Reading an antibody interface on lumazine synthase

The binder covers a patch of helices and loops on 6,7-dimethyl-8-ribityllumazine synthase from Alphaproteobacteria. Exposed aspartates lie across this surface, beside the partly nonpolar end of the C-terminal helix. The binder is an antibody Fv. All structures and outcomes here are computed, and none is measured at the bench.

Target sequence: MAKFLIVEARFYDHLNDMLIEGATEALKAAGHEHELLTVPGALEIPGAISMAIDSDLYDGFVAIGVVIRGETYHFEIVAGESARGLMALSMDGAAIGNGIITVENEEQALARADKTRKNKGGEAAQAAIAMYELALKFTN

Starting design: VH: QVQLVQSGAEVKKPGASVKVSCKASGIIFTLGKMNWVRQAPGQGLEWMGDIRPSSGSTQYDKKFQGRVTMTRDTSISTAYMELSRLRSDDTAVYYCARKVLSKDDGKKKMVWGQGTTVTVSS VL: DIQMTQSPSFLSASVGDRVTITCRASQGIDKYLAWYQQKPEKAPKRLIYAASSLESGVPSRFSGSGSGTEFTLTISSLQPEDFATYYCQQLYGKPKTFGQGTKLEIK

Computed backbone of the complex, before any changes:
């Protein structure tokens, strides 16, 4: 049994709830515990995970958020820099599943968040579990 | 088994520089951070900074900013800490330390080097 | 910087005693605190991480508690090998500061 931290940014409450439902189901099905941490935005998720890594409380992480393209360049900064931040931590050996969905409209977001459709929250949790298991395989 | 082996003791004059090495074995060197901690004689522990070996990215305590440089050579799994413009109050034991994932319980454990004594005297 | 203040600075106790060492942070650090034991001329050894989690291989007589700003390390029945200096360290902010240490002597 391992303990995972779900770190979420809630711009779209109902979509986040759907992603978290899929993620928590996947973690529970694998016999793992979780805690939930909410941060102000997707750009804050990598920093929060970085701090949580130093605590030694968690064995892996699931990033959850929804970024829908708007009229400004802000979308590209949020999507790109959040993913780059998560990748940097993953390259350091952190077990992270990226469930920050970046889409062009709400219909795309719904399709990805729905656990009966694309279930990106569940897939992110499964990726985090797989990376944790992989770290154990290649350590010591 | 995980092991951090540091370079040997050094005696330096004020104004000189010292470069301490820390060679890792039994780990994937690029997965995680290497911390540097020092301890002056009869004093407590002092965190100096860390380096991420994968990128070379560093963070330093502002007390050492401008005098400390942490580097690494990933081809030989070795981290380095260089301290310049040495003063007598830089006399200390310098440790490298990092967290390592243990297969036995799936949790991280702290591993320390043996320490490197640096003496700064005129 | 987050200041970490330990008390007492020195402690003398007999084998079998219950010993408590306190660490106070100058601001809230949640549970991001570790405890270390250091014997003379040796590298430190981590005993407790995340305020209360016992590191593997550490005797169960050691325990940690607290959150926020006040933390304790307890040794439930002191043994002769527990003669050492004990440090807390916060891992909440940079720099990752240590307390000044508590030297434990066995009577």
């Amino acid at each position: 049994m391992a303990k995972f931290l779900i770190v979420e940014a809630r711009f779209y409450d109902h979509l986040n709830d759907m992603l978290i439902e899929g993620a928590t189901e996947a973690l529970k099905a694998a016999g793992h515990e979780h805690e939930l941490l909410t941060v102000p935005g997707a750009l804050e998720i990598p920093g929060a995970i970085s701090m949580a890594i130093d605590s030694d409380l968690y064995d892996g992480f699931v990033a959850i958020g929804v970024v829908i393209r708007g009229e400004t360049y802000h979308f590209e900064i949020v999507a790109g820099e959040s993913a780059r931040g998560l990748m940097a931590l993953s390259m350091d050996g952190a077990a992270i599943g990226n469930g920050i969905i970046t889409v062009e409209n709400e219909e795309q977001a719904l399709a990805r968040a729905d656990k009966t459709r694309k279930n990106k929250g569940g897939e992110a949790a499964q990726a985090a579990i797989a990376m944790y298991e992989l770290a154990l395989k290649f350590t010591n | 088994q995980v092991q951090l082996v540091q370079s040997g003791a050094e005696v330096k004059k004020p104004g000189a520089s010292v470069k301490v090495s820390c060679k890792a074995s039994g780990i994937i060197f690029t997965l995680g951070k290497m911390n540097w901690v020092r301890q002056a004689p009869g004093q407590g522990l002092e965190w100096m900074g860390d380096i991420r070996p994968s990128s070379g990215s560093t963070q330093y305590d502002k007390k050492f900013q401008g005098r400390v440089t942490m580097t690494r050579d990933t081809s030989i799994s070795t981290a380095y800490m260089e301290l310049s413009r040495l003063r007598s109050d830089d006399t200390a034991v310098y440790y490298c330390a990092r967290k390592v994932l243990s297969k036995d319980d799936g949790k991280k454990k702290m591993v320390w080097g043996q320490g490197t004594t640096v003496t700064v005297s005129s | 910087d987050i200041q970490m203040t330990q008390s007492p600075s020195f402690l003398s106790a007999s084998v079998g005693d219950r010993v408590t060492i306190t660490c106070r942070a100058s601001q809230g650090i949640d549970k991001y605190l570790a405890w270390y034991q250091q014997k003379p001329e040796k590298a430190p050894k981590r005993l407790i991480y995340a305020a209360s989690s016992l590191e593997s291989g550490v005797p169960s007589r050691f325990s940690g508690s607290g959150s926020g700003t006040e933390f304790t390390l307890t040794i439930s029945s002191l043994q002769p090998e527990d003669f050492a200096t004990y440090y807390c360290q916060q891992l909440y902010g940079k720099p990752k500061t240590f307390g000044q240490g508590t030297k434990l002597e066995i009577k």

Binder residues carry H: for the heavy chain or L: for the light chain, and target residues have no prefix. Numbering is sequential along each chain and follows no antibody scheme.

In the starting model, CDR-H1 and CDR-H2 meet D92, CDR-H3 reaches from D54, D56 and D59 to the C-terminus, and the light chain lies along D54 to L57. Each variant is made from, and compared with, the incumbent, the best design so far.

Variant 1. L:L91H leaves computed binding essentially unchanged. The CDR-L3 leucine only grazes D54, whereas histidine hydrogen-bonds to its backbone. Meanwhile, L:K96 loses its salt bridge to the same aspartate, so gain and loss may cancel. The starting design remains the incumbent.

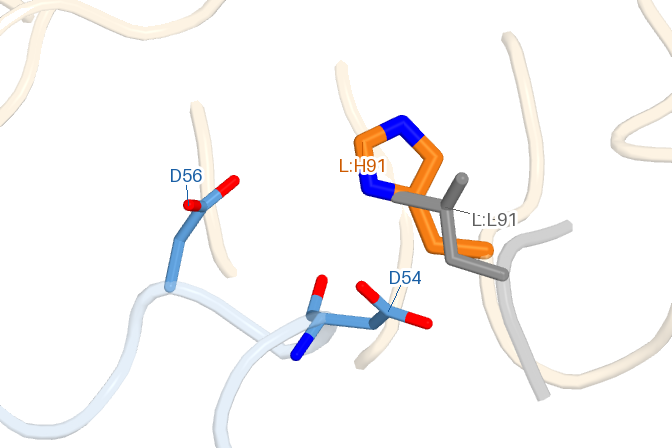
L:L91H beside D54 and D56, with the old side chain gray, the new one orange and target residues blue. Throughout, dashed lines are the polar contacts of just the one model drawn; the description keeps to bonds found in a majority of the models.

Variant 2. H:I28Y with H:K103H is strongly disfavored by the calculation. In the incumbent, H:I28 in CDR-H1 brushes F138, while H:K103 in CDR-H3 lies against L136, K137, T139 and N140. The variant cannot be placed reliably on the target. A histidine ring may fit this stretch less well than flexible lysine, but the bulky tyrosine could also be responsible.

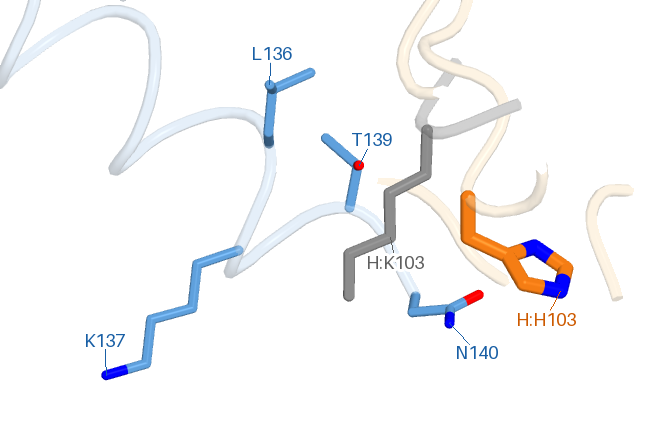
H:K103H beside L136, K137, T139 and N140.

Variant 3. With H:K99N alone, computed binding goes down sharply. This CDR-H3 lysine hydrogen-bonds to the backbone of D54 and rests against D56, forming a salt bridge. With asparagine, no dependable binding geometry emerges. The shorter, neutral side chain probably lacks both the reach and the charge that this acidic site calls for.

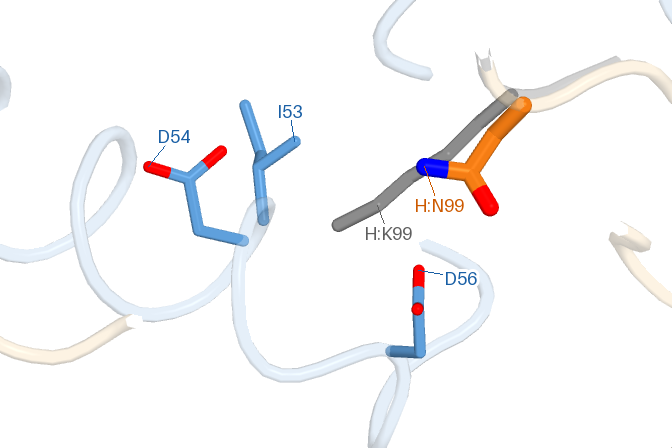
H:K99N, overlaid on the incumbent's pose, near I53, D54 and D56.

Variant 4. H:K99D with H:L101M is predicted to impair binding severely. Besides replacing the lysine, this pair changes a CDR-H3 leucine that nestles against A135, L136 and T139 and hydrogen-bonds to T139 through its backbone. The new complex is too uncertain to read. Aspartate would plausibly repel D54 and D56, although the methionine's share is unknown.

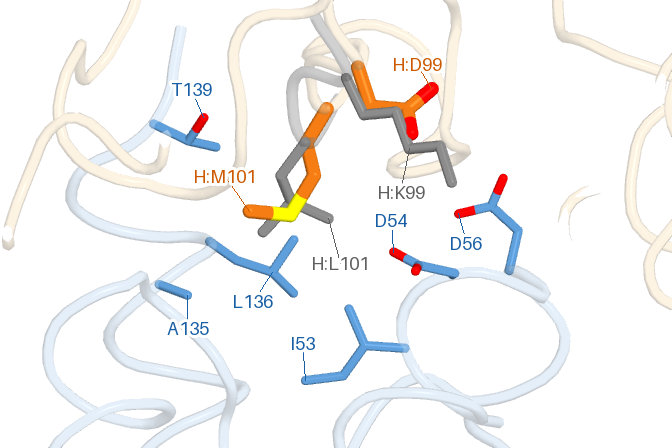
H:K99D and H:L101M, overlaid on the incumbent's pose, with I53, D54, D56, A135, L136 and T139.

Variant 5. The calculation heavily disfavors H:L101M with H:K103S. Both original side chains cover the target's C-terminal end, and without them the binder finds no trustworthy orientation. Serine lacks lysine's long aliphatic stem and methionine lacks leucine's branched shape, so poorer packing is a reasonable inference. Neither substitution is tested alone.

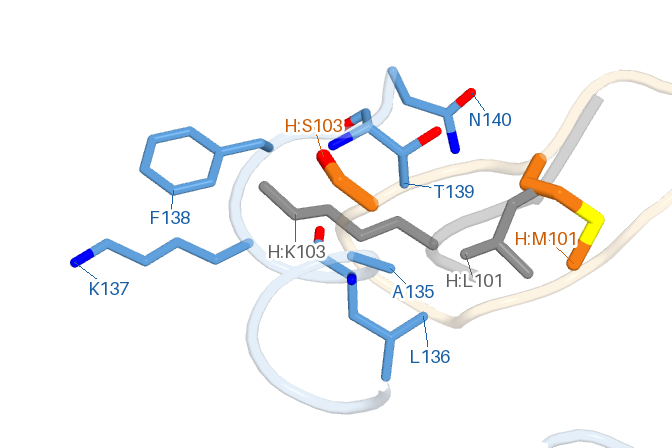
H:L101M and H:K103S, overlaid on the incumbent's pose, along A135 to N140.

Variant 6. H:L31R is predicted to improve binding. The CDR-H1 leucine sits against D92 and G93, and arginine retains only the G93 contact, while nearby H:K33 gains a salt bridge to D54. Arginine makes no salt bridge itself, so the benefit may be indirect or may reflect added positive charge near an acidic surface. This variant becomes the incumbent.

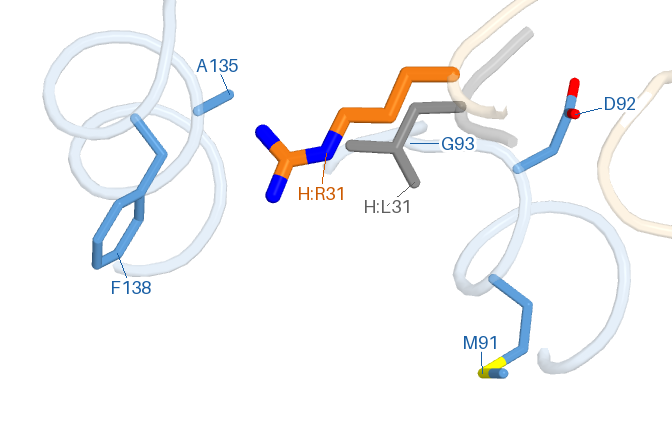
H:L31R with M91, D92, G93, A135 and F138.

Variant 7. H:S54D with H:G106D sends computed binding far down. In the incumbent, H:S54 in CDR-H2 hydrogen-bonds to D92, and the backbone of H:G106 in CDR-H3 bonds to Y132. The variant has no credible placement. An aspartate facing D92 may be repelled, and replacing glycine may restrict the loop's shape.

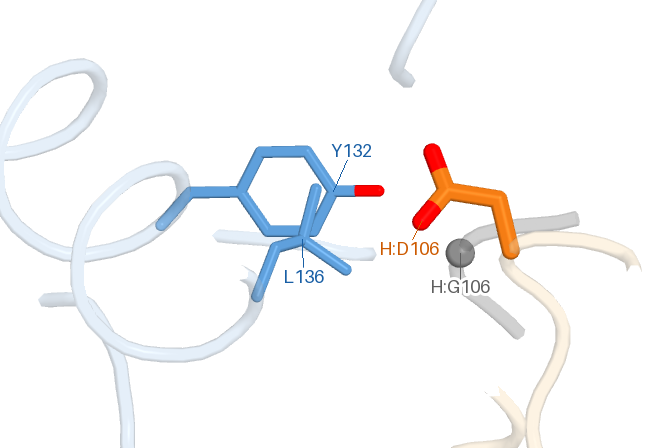
H:G106D, overlaid on the incumbent's pose, near Y132 and L136.

Variant 8. H:R52S with L:Y32H is favored by the calculation. In CDR-H2, arginine's packing and salt bridge with D92 give way to a serine hydrogen bond. In CDR-L1, histidine keeps tyrosine's contact with S55 and adds a hydrogen bond. Elsewhere, H:K108 settles against D56 and L:L91 against D54, while H:K33 loses its bridge. Smaller polar residues may let the binder seat better, though their separate effects are unknown. Both substitutions are carried forward.

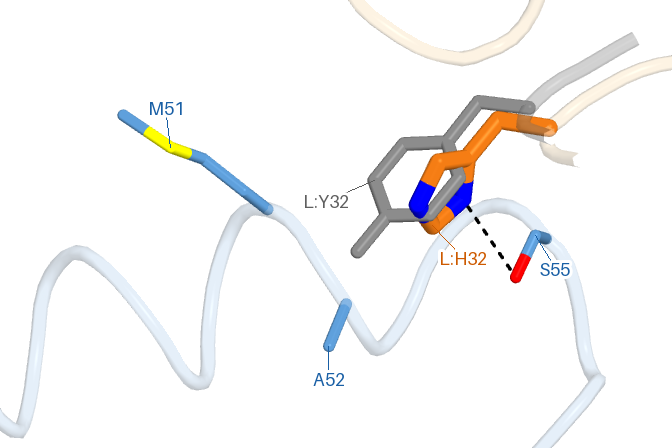
L:Y32H beside M51, A52 and S55.

Variant 9. With H:K108R and L:Y49A, computed binding goes up. Where the CDR-H3 lysine simply leans on D56, arginine forms a salt bridge and also hydrogen-bonds to the I53 backbone. The framework alanine gives up most of tyrosine's contact with D56, perhaps making room for the broad guanidinium group. L:K31 now meets L57, and L:H32 loses its hydrogen bond to S55. The pair shares the credit and enters the incumbent.

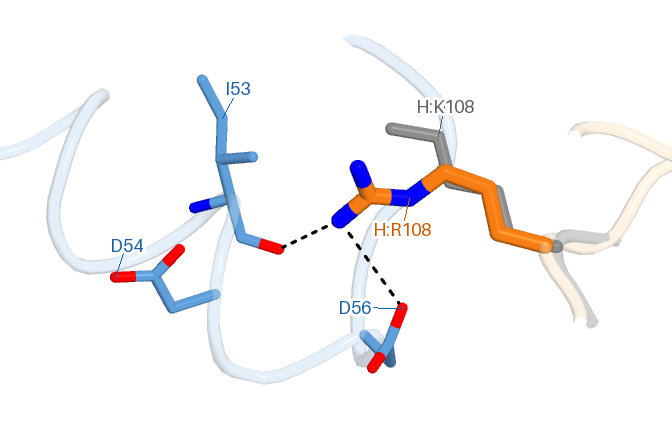
H:K108R near I53, D54 and D56.

Variant 10. H:S52R with H:L101P is predicted to impair binding greatly. The serine hydrogen-bonds to D92 and the leucine covers A135 and L136, but their replacements yield no reliable complex. Earlier incumbents tolerate H:R52, so suspicion falls on proline, which constrains the backbone, lacks an amide hydrogen and may disrupt the backbone bond to T139.

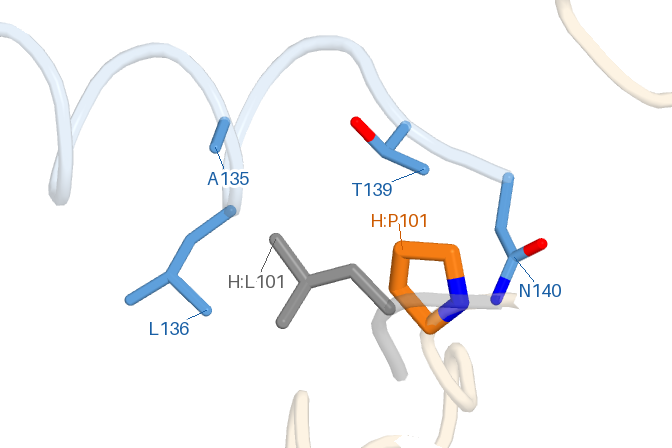
H:L101P beside A135, L136, T139 and N140.

Variant 11. The calculation strongly disfavors H:K99S. Serine still hydrogen-bonds to D56, but the salt bridge and the bond to the D54 backbone disappear. Farther away, the backbone bonds from H:G26 to N140 and from H:L101 to T139 break, and H:K103 leaves L136, although H:L101 gains contact with Y132. As with asparagine, polarity alone appears unable to replace a long, positive side chain.

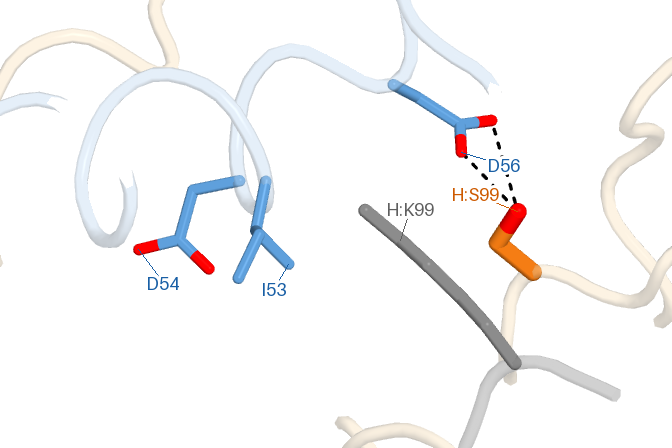
H:K99S near I53, D54 and D56.

Variant 12. With H:S54Y and L:H32Q, computed binding goes down. Tyrosine lies against M91 and D92, bonding to D92 through its backbone, and glutamine extends the S55 contact to L57. H:K33 bridges to D54, and the H:S55 backbone bonds to D92. However, H:S52 loses its bond to D92, H:G26 and H:I28 release N140 and F138, and acidic H:D50 approaches D54. The new contacts seem not to repay these costs.

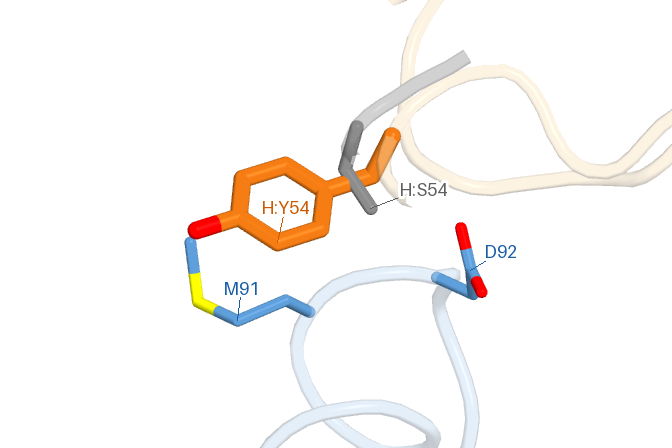
H:S54Y beside M91 and D92.

Variant 13. H:R31D with L:L91F is disfavored by the calculation. Aspartate scarcely reaches D92 or G93, giving up arginine's packing, while phenylalanine makes fuller contact with D54 than leucine does. H:R108 trades its I53 bond and D56 bridge for a bond to the G93 backbone, and L:K31 leaves L57. Either the charge reversal or the larger ring could drive this rearrangement.

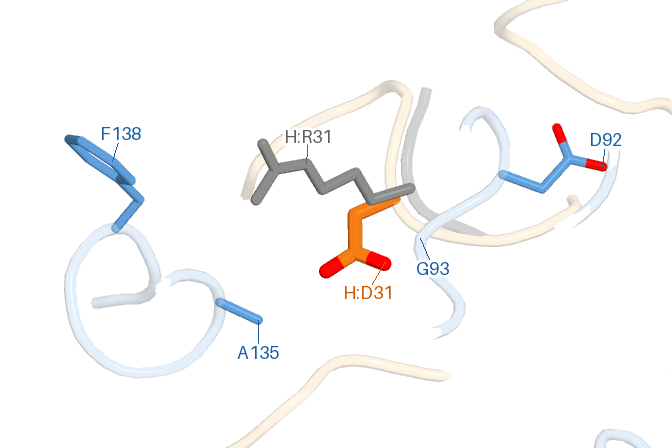
H:R31D with D92, G93, A135 and F138.

Variant 14. For H:T30I with L:A50F, computed binding drops steeply. The CDR-H1 threonine only skims M91 and D92, whereas the CDR-L2 alanine sits directly against L57. The variant's placement is too doubtful for contacts to explain the result. Phenylalanine may overfill a space suited to a methyl group, but an effect of isoleucine cannot be excluded.

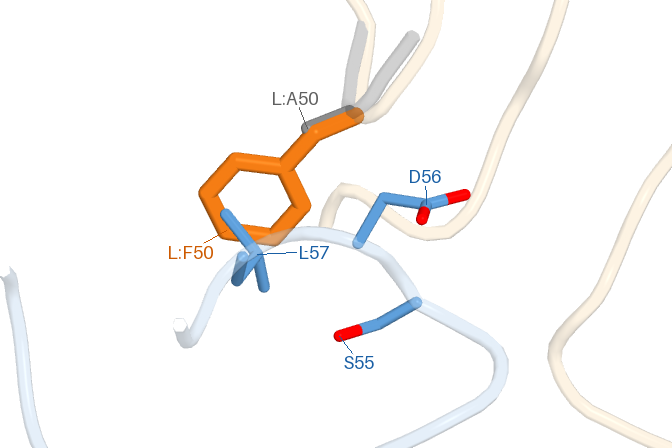
L:A50F, overlaid on the incumbent's pose, near S55, D56 and L57.

Variant 15. H:K33E with H:R108Q is predicted to impair binding. The CDR-H1 lysine has only marginal contact with D92, and its replacement puts a negative charge close to D54. Glutamine loses arginine's I53 bond and D56 bridge, and H:K103 lifts away from L136 and K137. Both substitutions make the binder less positive, which probably suits this acidic stretch poorly.

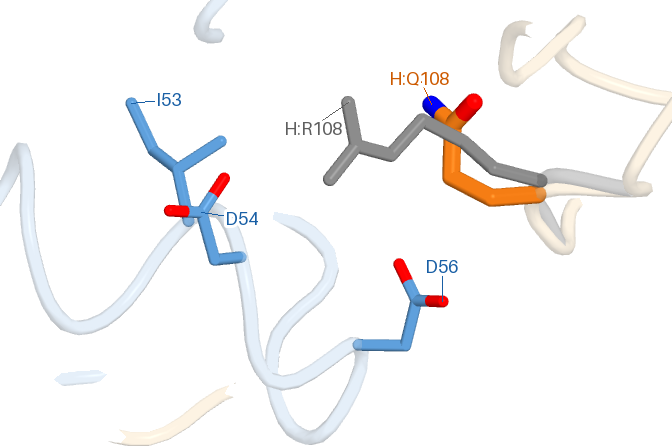
H:R108Q near I53, D54 and D56.

Variant 16. H:R108K with L:A50T is heavily disfavored by the calculation. Lysine hardly reaches arginine's partners I53 and D56, while threonine adds D56 to alanine's L57 contact. L:H32 gains L57 and H:K103 bonds to the K137 backbone, but H:L101 loses its bond to T139, H:K103 leaves that residue, and H:D50 nears D54. Earlier incumbents tolerate H:K108, so the penalty may depend on the threonine or on the absence of L:Y49.

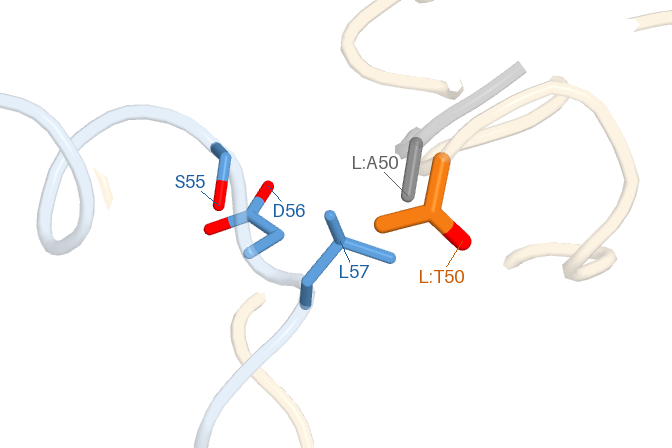
L:A50T beside S55, D56 and L57.

The best design overall is variant 9, which carries H:L31R, H:R52S, H:K108R, L:Y32H and L:Y49A. The calculation favors it over the start by a wide margin and models its interface with confidence.

Final design: VH: QVQLVQSGAEVKKPGASVKVSCKASGIIFTRGKMNWVRQAPGQGLEWMGDISPSSGSTQYDKKFQGRVTMTRDTSISTAYMELSRLRSDDTAVYYCARKVLSKDDGKRKMVWGQGTTVTVSS VL: DIQMTQSPSFLSASVGDRVTITCRASQGIDKHLAWYQQKPEKAPKRLIAAASSLESGVPSRFSGSGSGTEFTLTISSLQPEDFATYYCQQLYGKPKTFGQGTKLEIK

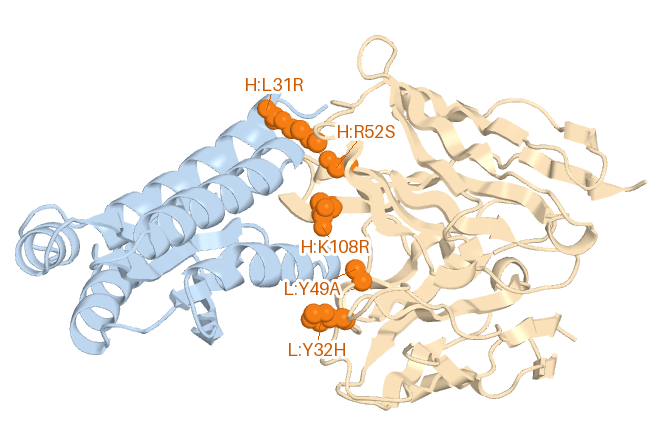
The final complex, with the target pale blue, the binder pale orange and side chains that differ from the start as orange spheres.

Against this target, the predictions favor long, positive side chains facing the aspartates. The clearest case is lysine at H:99, where asparagine and serine each cause a large computed loss. H:R108 and L:R46 join it at D56, L:K96 meets D54, and H:K107 meets D59, although the last three are never varied. Arginine is also favored over leucine at H:31.

Around D92, the preferred design uses small hydrogen-bonding serines at H:52 and H:54, together with the H:G32 backbone. At the C-terminal end, it keeps nonpolar leucine at H:101, the long stem of lysine at H:103 and glycine at H:106. Along S55 to L57, it has histidine at L:32 and small alanines at L:49 and L:50. These preferences rest on modelled contacts and paired substitutions, so they are less certain.

The predictions argue against new acidic residues near the aspartates, shorter side chains at H:99 and, more tentatively, added bulk at H:54 or L:50 and changes at H:101 or H:103. They favor a design for the fit of its whole interface, so each new contact must be weighed against those it displaces.